# Mutations in a minibinder against an Enterococcus DUF4303 domain-containing protein

The starting design is an 82-residue minibinder that meets its target, an Enterococcus DUF4303 domain-containing protein, through two helices.

Target: MSSFDIFSQELTEQLPAVIEEILSIPSENRVYSIAFITTDDFYGFYVSFDYDTVDNPHNIWEHFEWKHAIYPSFLYQTLVDIVEASTIDFTRTSDEKWAFAEQLMVLLNKHIQALSHEVFEKYGYQKENILFFTTMSDGDYMDELLTESAKLFNQSGTFEKYQISLET

Starting design: MTEREERKEAMKRMQKFINYIMIFVYQMSPDSLGPKAYEYIQKIREEFIDQFRNGGDPPPFDESYFKEVAEEVVAEIKKENQ

In silico complex, binder last:
Amino acid sequence: MSSFDIFSQELTEQLPAVIEEILSIPSENRVYSIAFITTDDFYGFYVSFDYDTVDNPHNIWEHFEWKHAIYPSFLYQTLVDIVEASTIDFTRTSDEKWAFAEQLMVLLNKHIQALSHEVFEKYGYQKENILFFTTMSDGDYMDELLTESAKLFNQSGTFEKYQISLET
Amino acid sequence: MTEREERKEAMKRMQKFINYIMIFVYQMSPDSLGPKAYEYIQKIREEFIDQFRNGGDPPPFDESYFKEVAEEVVAEIKKENQ
Repeated sequence: MSSFDIFSQELTEQLPAVIEEILSIPSENRVYSIAFITTDDFYGFYVSFDYDTVDNPHNIWEHFEWKHAIYPSFLYQTLVDIVEASTIDFTRTSDEKWAFAEQLMVLLNKHIQALSHEVFEKYGYQKENILFFTTMSDGDYMDELLTESAKLFNQSGTFEKYQISLET
Repeated sequence: MTEREERKEAMKRMQKFINYIMIFVYQMSPDSLGPKAYEYIQKIREEFIDQFRNGGDPPPFDESYFKEVAEEVVAEIKKENQ
């Protein structure tokens, strides 16, 4: 069984609980976006999220300003094993590095799409009203990965609803 | 360099720092983070971002330092679980 197969199995088993942990947090405001954020060498993912507020524009392009995150242990263990087994030179920009990022994005998309609507409805949410994306906190692909994952993970209306111009 | 660009660059450096710390944390302890351990990590992150933004010294980027900080996080996890 490959390390990617192991990671996929862990996502099947644990991703619903990650979402429920976030959505169960008491708050006066509602979560509008959940992001899986890694580094340019793919050393772990943290899961960040942001609340809508009356006076706060939904600015996913400044996700590094978000104050809320959780750190699921499996996102720091199996992914590191995958990276350490790879022959890719993650210290530089390359087609191989981008292909690896796309592979992770495709894998995340499979598991995000598989999330039952019941996971969200249990806490008074509609899955389609939460914008999911993945990105790097540092590195050459931060905006590209965000953009591609936001289109891939969500219905098109969702991304357009929460997309804030970089120029506003 | 603009303030936004300075914050973005500081965040790039901190993301690797936090992720490396968390690797060591989960090597030392299988327990999930509770709210207080989470708040501790957020305070560390904010402190280092402020240091970068104000021209202070960045944290050392080496394994022994990451392990030292990870031990502090594990101690907070253990306090919460007791």

Helix 1 runs from the target's E62 and F64, past Y46 and the D40/D41 loop, to Y76 and V80. Helix 2 lies against target W66, K67, A69 and Y71. All structures are computed, and every statement about binding comes from prediction rather than measurement. Each variant is built on and compared with the incumbent, the best design so far. Mutated positions belong to the binder, and their contact partners to the target.

## R4->P and Y38->F

With R4->P and Y38->F, the design is predicted to bind more weakly. Proline, uncharged and poorly suited to helices, loses the salt bridge from position 4 to E62. In helix 2, F38 still rests on Y71 but leaves A69. Either loss could matter.

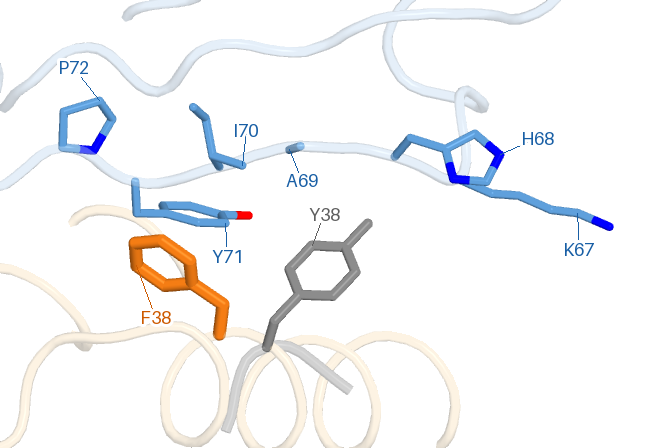
Y38->F near target A69 and Y71, with the old side chain gray, the new one orange and target residues blue. The close-ups each come from a single predicted structure, whose polar contacts are dashed; the text follows the consensus of the predictions, so the two can differ.

## Q15->D and M22->A

The variant carrying Q15->D and M22->A is predicted to bind far more weakly. In helix 1, Q15 hydrogen-bonds to Y46, and M22 lies against Y71 and Y76. Shortening both plausibly removes polar and hydrophobic support, but no reliable pose emerges to show new contacts.

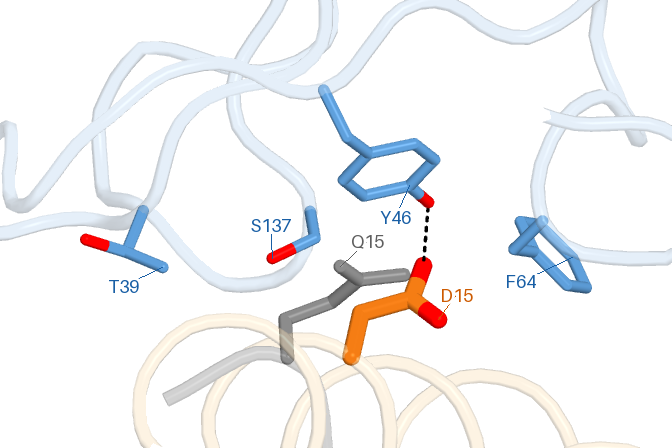
Q15->D with target T39, Y46, F64 and S137.

## I23->V and Y38->N

Together, I23->V and Y38->N are predicted to tighten binding, and this variant becomes the incumbent. Valine keeps isoleucine's hydrophobic contacts with Y43 and V80, while N38 only grazes A69 and Y71, where tyrosine packed. Binder K16 gains a salt bridge to target D41, but the contacts do not clearly explain the improvement.

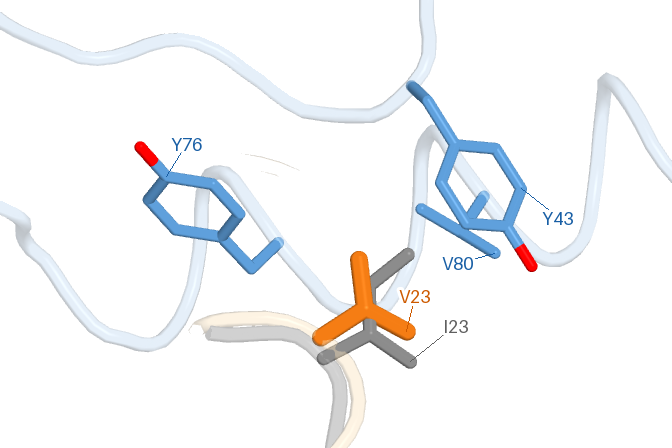
I23->V with target Y43, Y76 and V80.

## R4->F and L33->F

Weaker binding is predicted for R4->F with L33->F. Position 4 hardly reaches E62 before or after. In helix 2, F33 contacts S73 in place of leucine's partner Y71. Binder N19 and Y26 lose hydrogen bonds to target Y76 and the Y71 backbone, respectively, so the ring may crowd this region.

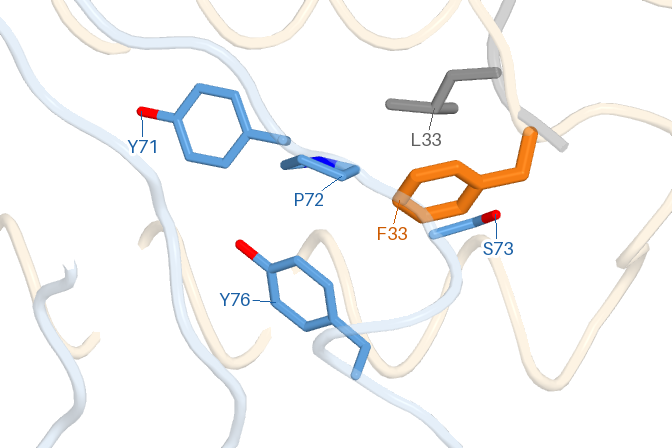
L33->F near target Y71, S73 and Y76, with the old binder laid onto the new pose.

## Y26->F and G34->A

Combining Y26->F and G34->A gives a design predicted to bind more tightly, and both carry forward into the new incumbent. F26 gives up a hydrogen bond to the Y71 backbone but adds packing against Y71 and P72 to its contacts with S73, Y76 and Q77. A34 only brushes S73, though alanine may steady helix 2. Binder N38 now bonds to the target's Y71 backbone, perhaps replacing the lost hydroxyl, and binder D31 bonds to target Q77.

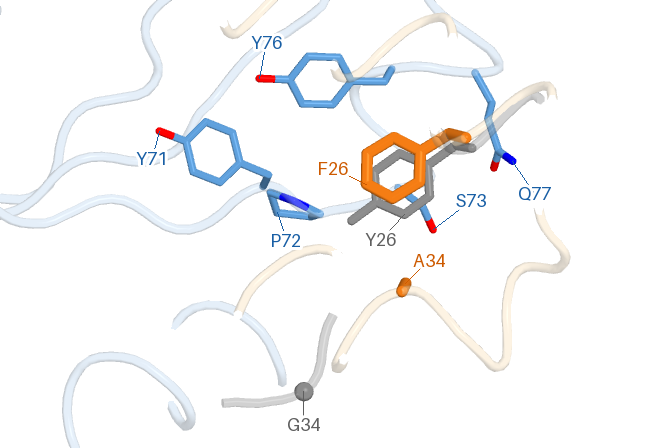
Y26->F and G34->A beside target Y71, P72, S73, Y76 and Q77.

## I18->T and I41->L

I18->T with I41->L is predicted to bind much more weakly. Both isoleucines, one from each helix, press against Y71. T18 keeps that contact with a smaller, more polar side chain, and L41 loses it. The target ring probably prefers close hydrophobic cover.

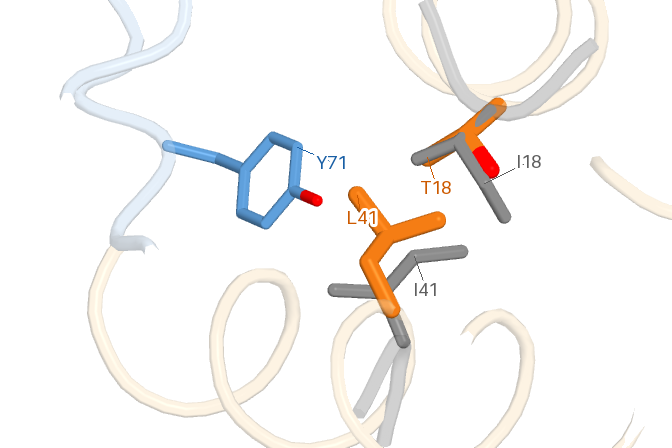
I18->T and I41->L around target Y71.

## I41->L and R45->H

Pairing I41->L with R45->H weakens predicted binding. Here L41 does reach Y71. Arginine at helix 2 position 45 hydrogen-bonds to the W66 and K67 backbones; histidine keeps only the first bond, while adding one to Y71 and packing against Y46, A69 and Y71. The new contacts apparently fail to offset the losses, which include binder Q42's bond to the target's A69 backbone.

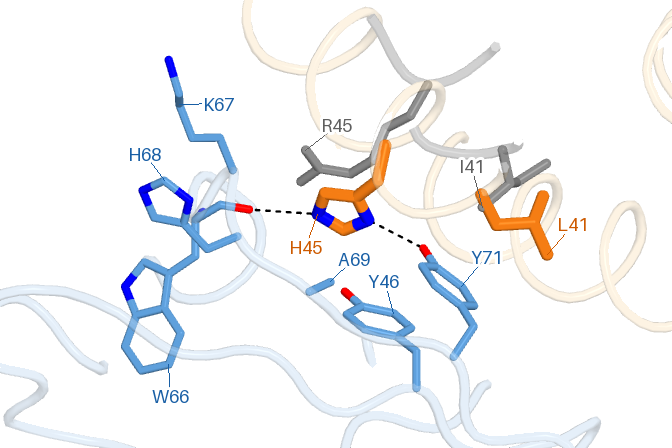
R45->H and I41->L near target Y46, W66, K67, A69 and Y71.

## N19->Q and R45->H

The N19->Q, R45->H variant is also predicted to bind more weakly. From helix 1, N19 hydrogen-bonds to Y76 and the backbones of Y43 and G44. The longer glutamine bonds instead to S137 and the I37 backbone, suggesting that asparagine's length suits the original network. H45 again lacks the K67 backbone bond, so the cause is unresolved.

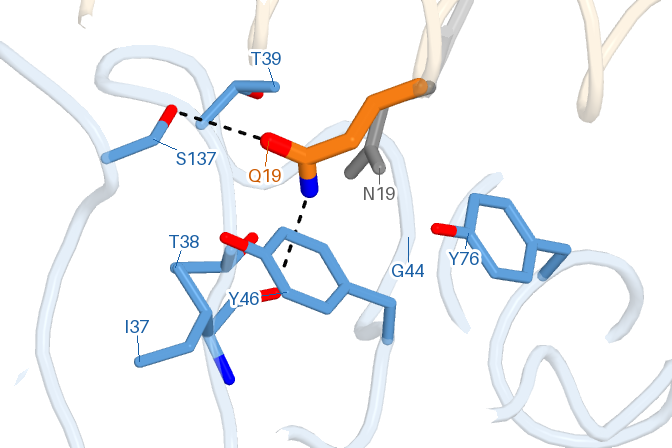
N19->Q among target I37, T39, G44, Y46, Y76 and S137.

## Q15->D and R45->H

Predicted binding falls sharply with Q15->D and R45->H. D15 hydrogen-bonds to Y46 and S137 but loses glutamine's bond to the F64 backbone. The pose shifts, and H45 makes neither of arginine's backbone bonds. Since the other H45 variants suffer less, aspartate is suspect, perhaps because it adds negative charge to an acidic site.

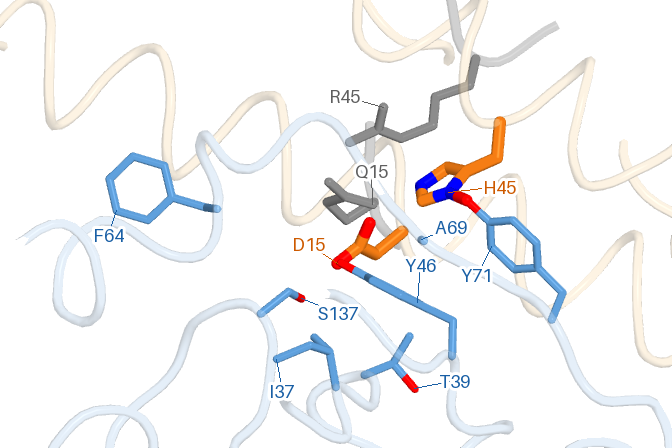
Q15->D and R45->H with target Y46, F64, A69, Y71 and S137.

## K8->R and M11->F

A design with K8->R and M11->F is predicted to bind far more weakly. Early in helix 1, R8 loses lysine's salt bridge to E62 and lies against F64 and M142. F11 retains methionine's partners, F64 and E65, though its rigid ring may fit them less well.

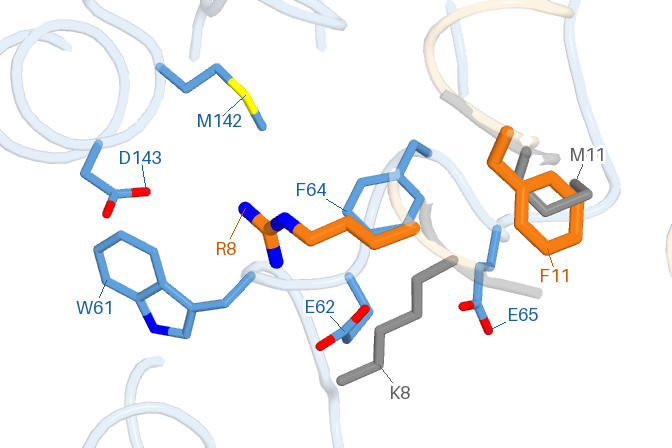
K8->R and M11->F near target E62, F64, E65 and M142.

## Y20->K and A34->V

For Y20->K with A34->V, much weaker binding is predicted. Y20, in helix 1, hydrogen-bonds to D41 and packs against it and Y43. Lysine makes no lasting contact despite the nearby acid, suggesting that charge cannot replace the ring. V34 still only skims S73, but valine suits helices less than alanine does.

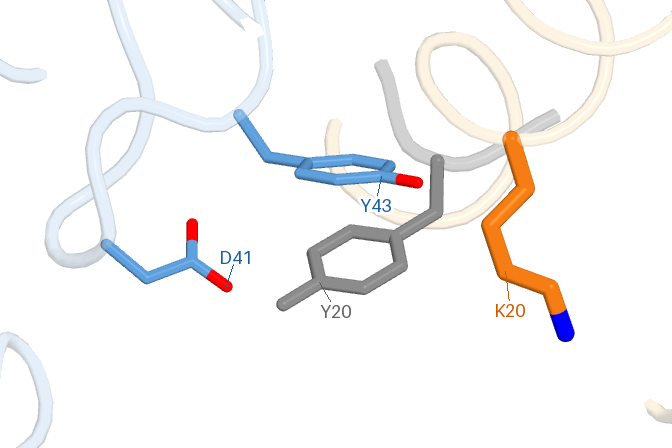
Y20->K beside target D41 and Y43.

## M22->W and F26->H

M22->W and F26->H together greatly weaken predicted binding. Tryptophan keeps Y71 and Y76 and extends to G44 and F45, while the more polar H26 retains only Y76 among phenylalanine's partners. Binder N19 loses its bond to target Y76. Crowding at 22 and reduced packing at 26 are both plausible causes.

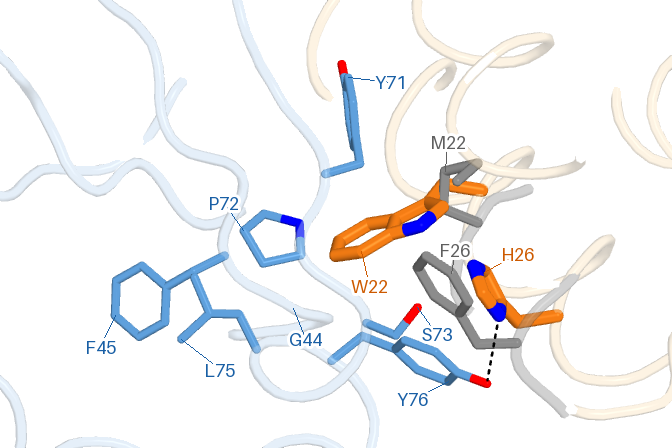
M22->W and F26->H near target G44, F45, Y71, P72 and Y76.

## R4->Y and R45->V

With R4->Y and R45->V, the binder is predicted to bind far more weakly. Y4 trades the E62 salt bridge for a hydrogen bond, and binder K8 loses its bridge too. Short, nonpolar V45 cannot replace arginine's bonds to the W66 and K67 backbones. Both helices thus appear less well anchored.

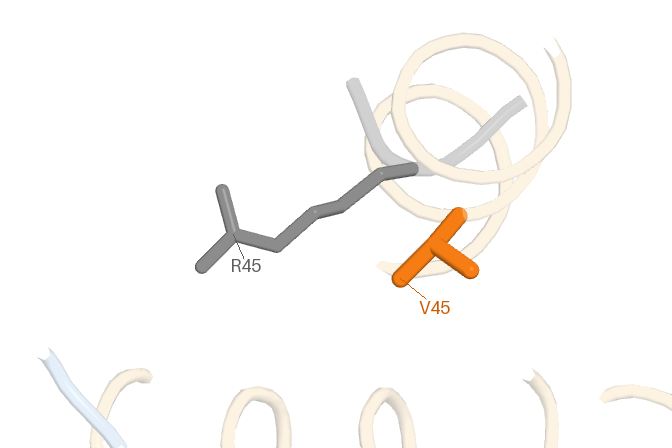
R45->V, with the old binder laid onto the new pose and no target residue close enough to draw.

## K8->G and N38->S

Binding is predicted to weaken with K8->G and N38->S. Serine preserves asparagine's packing and backbone bond at Y71. Glycine loses the E62 salt bridge, only grazes F64 and may loosen helix 1, making it the likelier, though unisolated, cause.

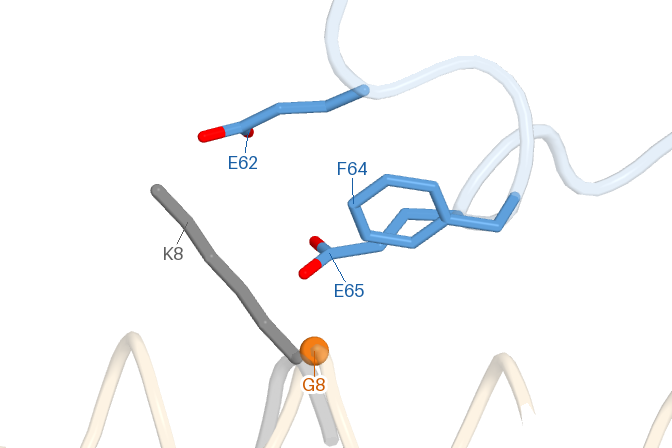
K8->G with target E62, F64 and E65.

## F26->N and N38->M

The F26->N, N38->M variant is predicted to bind much more weakly. Small, polar N26 merely brushes S73 and Q77, leaving the patch that phenylalanine covered. M38 rests on Y71, but its side chain cannot donate the hydrogen bond to that backbone. Both losses may contribute.

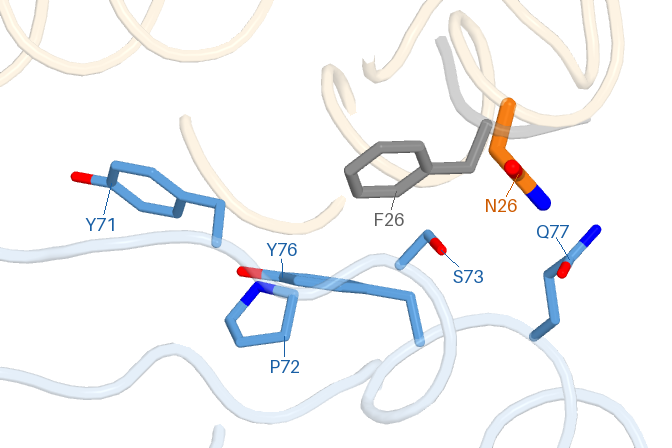
F26->N near target Y71, P72, S73, Y76 and Q77.

## K8->R and Q42->Y

K8->R with Q42->Y brings a large drop in predicted binding. This time R8 keeps the E62 salt bridge and F64 packing, and Y42 in helix 2 retains glutamine's bond to the A69 backbone. The contacts do not explain the drop.

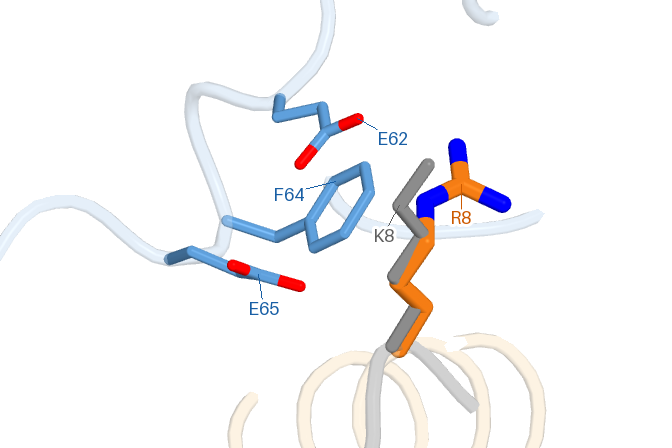
K8->R with target E62, F64 and E65.

## K16->R and Q42->Y

Far weaker binding is predicted for K16->R with Q42->Y. In helix 1, R16 stays against T39 but exchanges the D40 salt bridge for bridges to D41 and D138. Y42 loses the A69 bond and only grazes K67. Both Y42 variants fare poorly, hinting that its bulk is unwelcome, although neither isolates it.

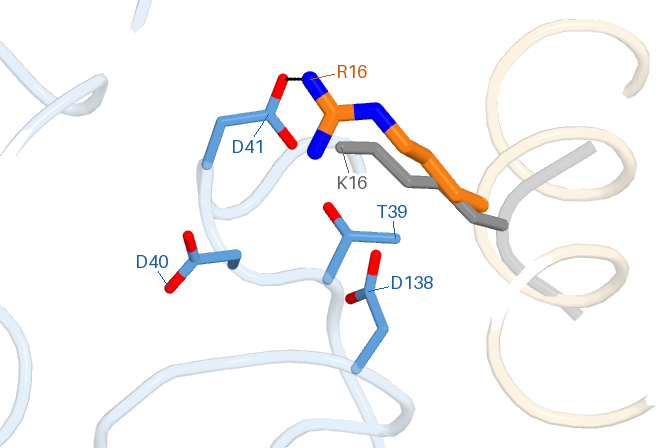
K16->R among target T39, D40, D41 and D138.

## The final design

The best design carries I23->V, Y26->F, G34->A and Y38->N. It is predicted to bind far more tightly than the start, with a confidently modelled interface.

Final design: MTEREERKEAMKRMQKFINYIMVFVFQMSPDSLAPKANEYIQKIREEFIDQFRNGGDPPPFDESYFKEVAEEVVAEIKKENQ

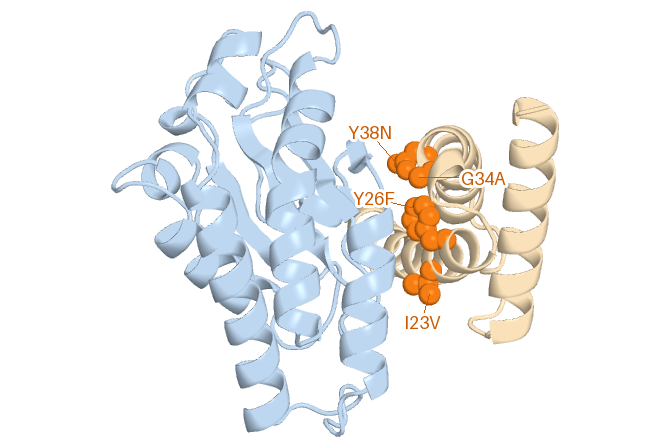
The final complex, with the target pale blue, the binder pale orange and side chains differing from the start as orange spheres.

## What the target wants

Because mutations come in pairs, single-position preferences remain inferences. The predictions favor hydrophobic cover for the target's Y71 and Y76, supplied by binder I18, M22, F26 and I41, with V23 against target Y43 and V80, and M11 against target F64. Around this core they favor hydrogen-bond donors of suitable length: binder Q15, N19, N38, Q42 and R45 all reach target backbone. Binder R4 and K8 supply positive charge to target E62, and K16 to target D40, while Y20 lays a ring against target D41 and Y43.

The predictions discourage aspartate at binder position 15, polar replacements for F26, removal of the ring at 20, shorter residues at 45 and added bulk at 11, 22, 34 or 42. Even lysine-to-arginine exchanges appear only in variants predicted to bind far more weakly, so neither conserved charge nor extra contacts guarantees a better modelled fit.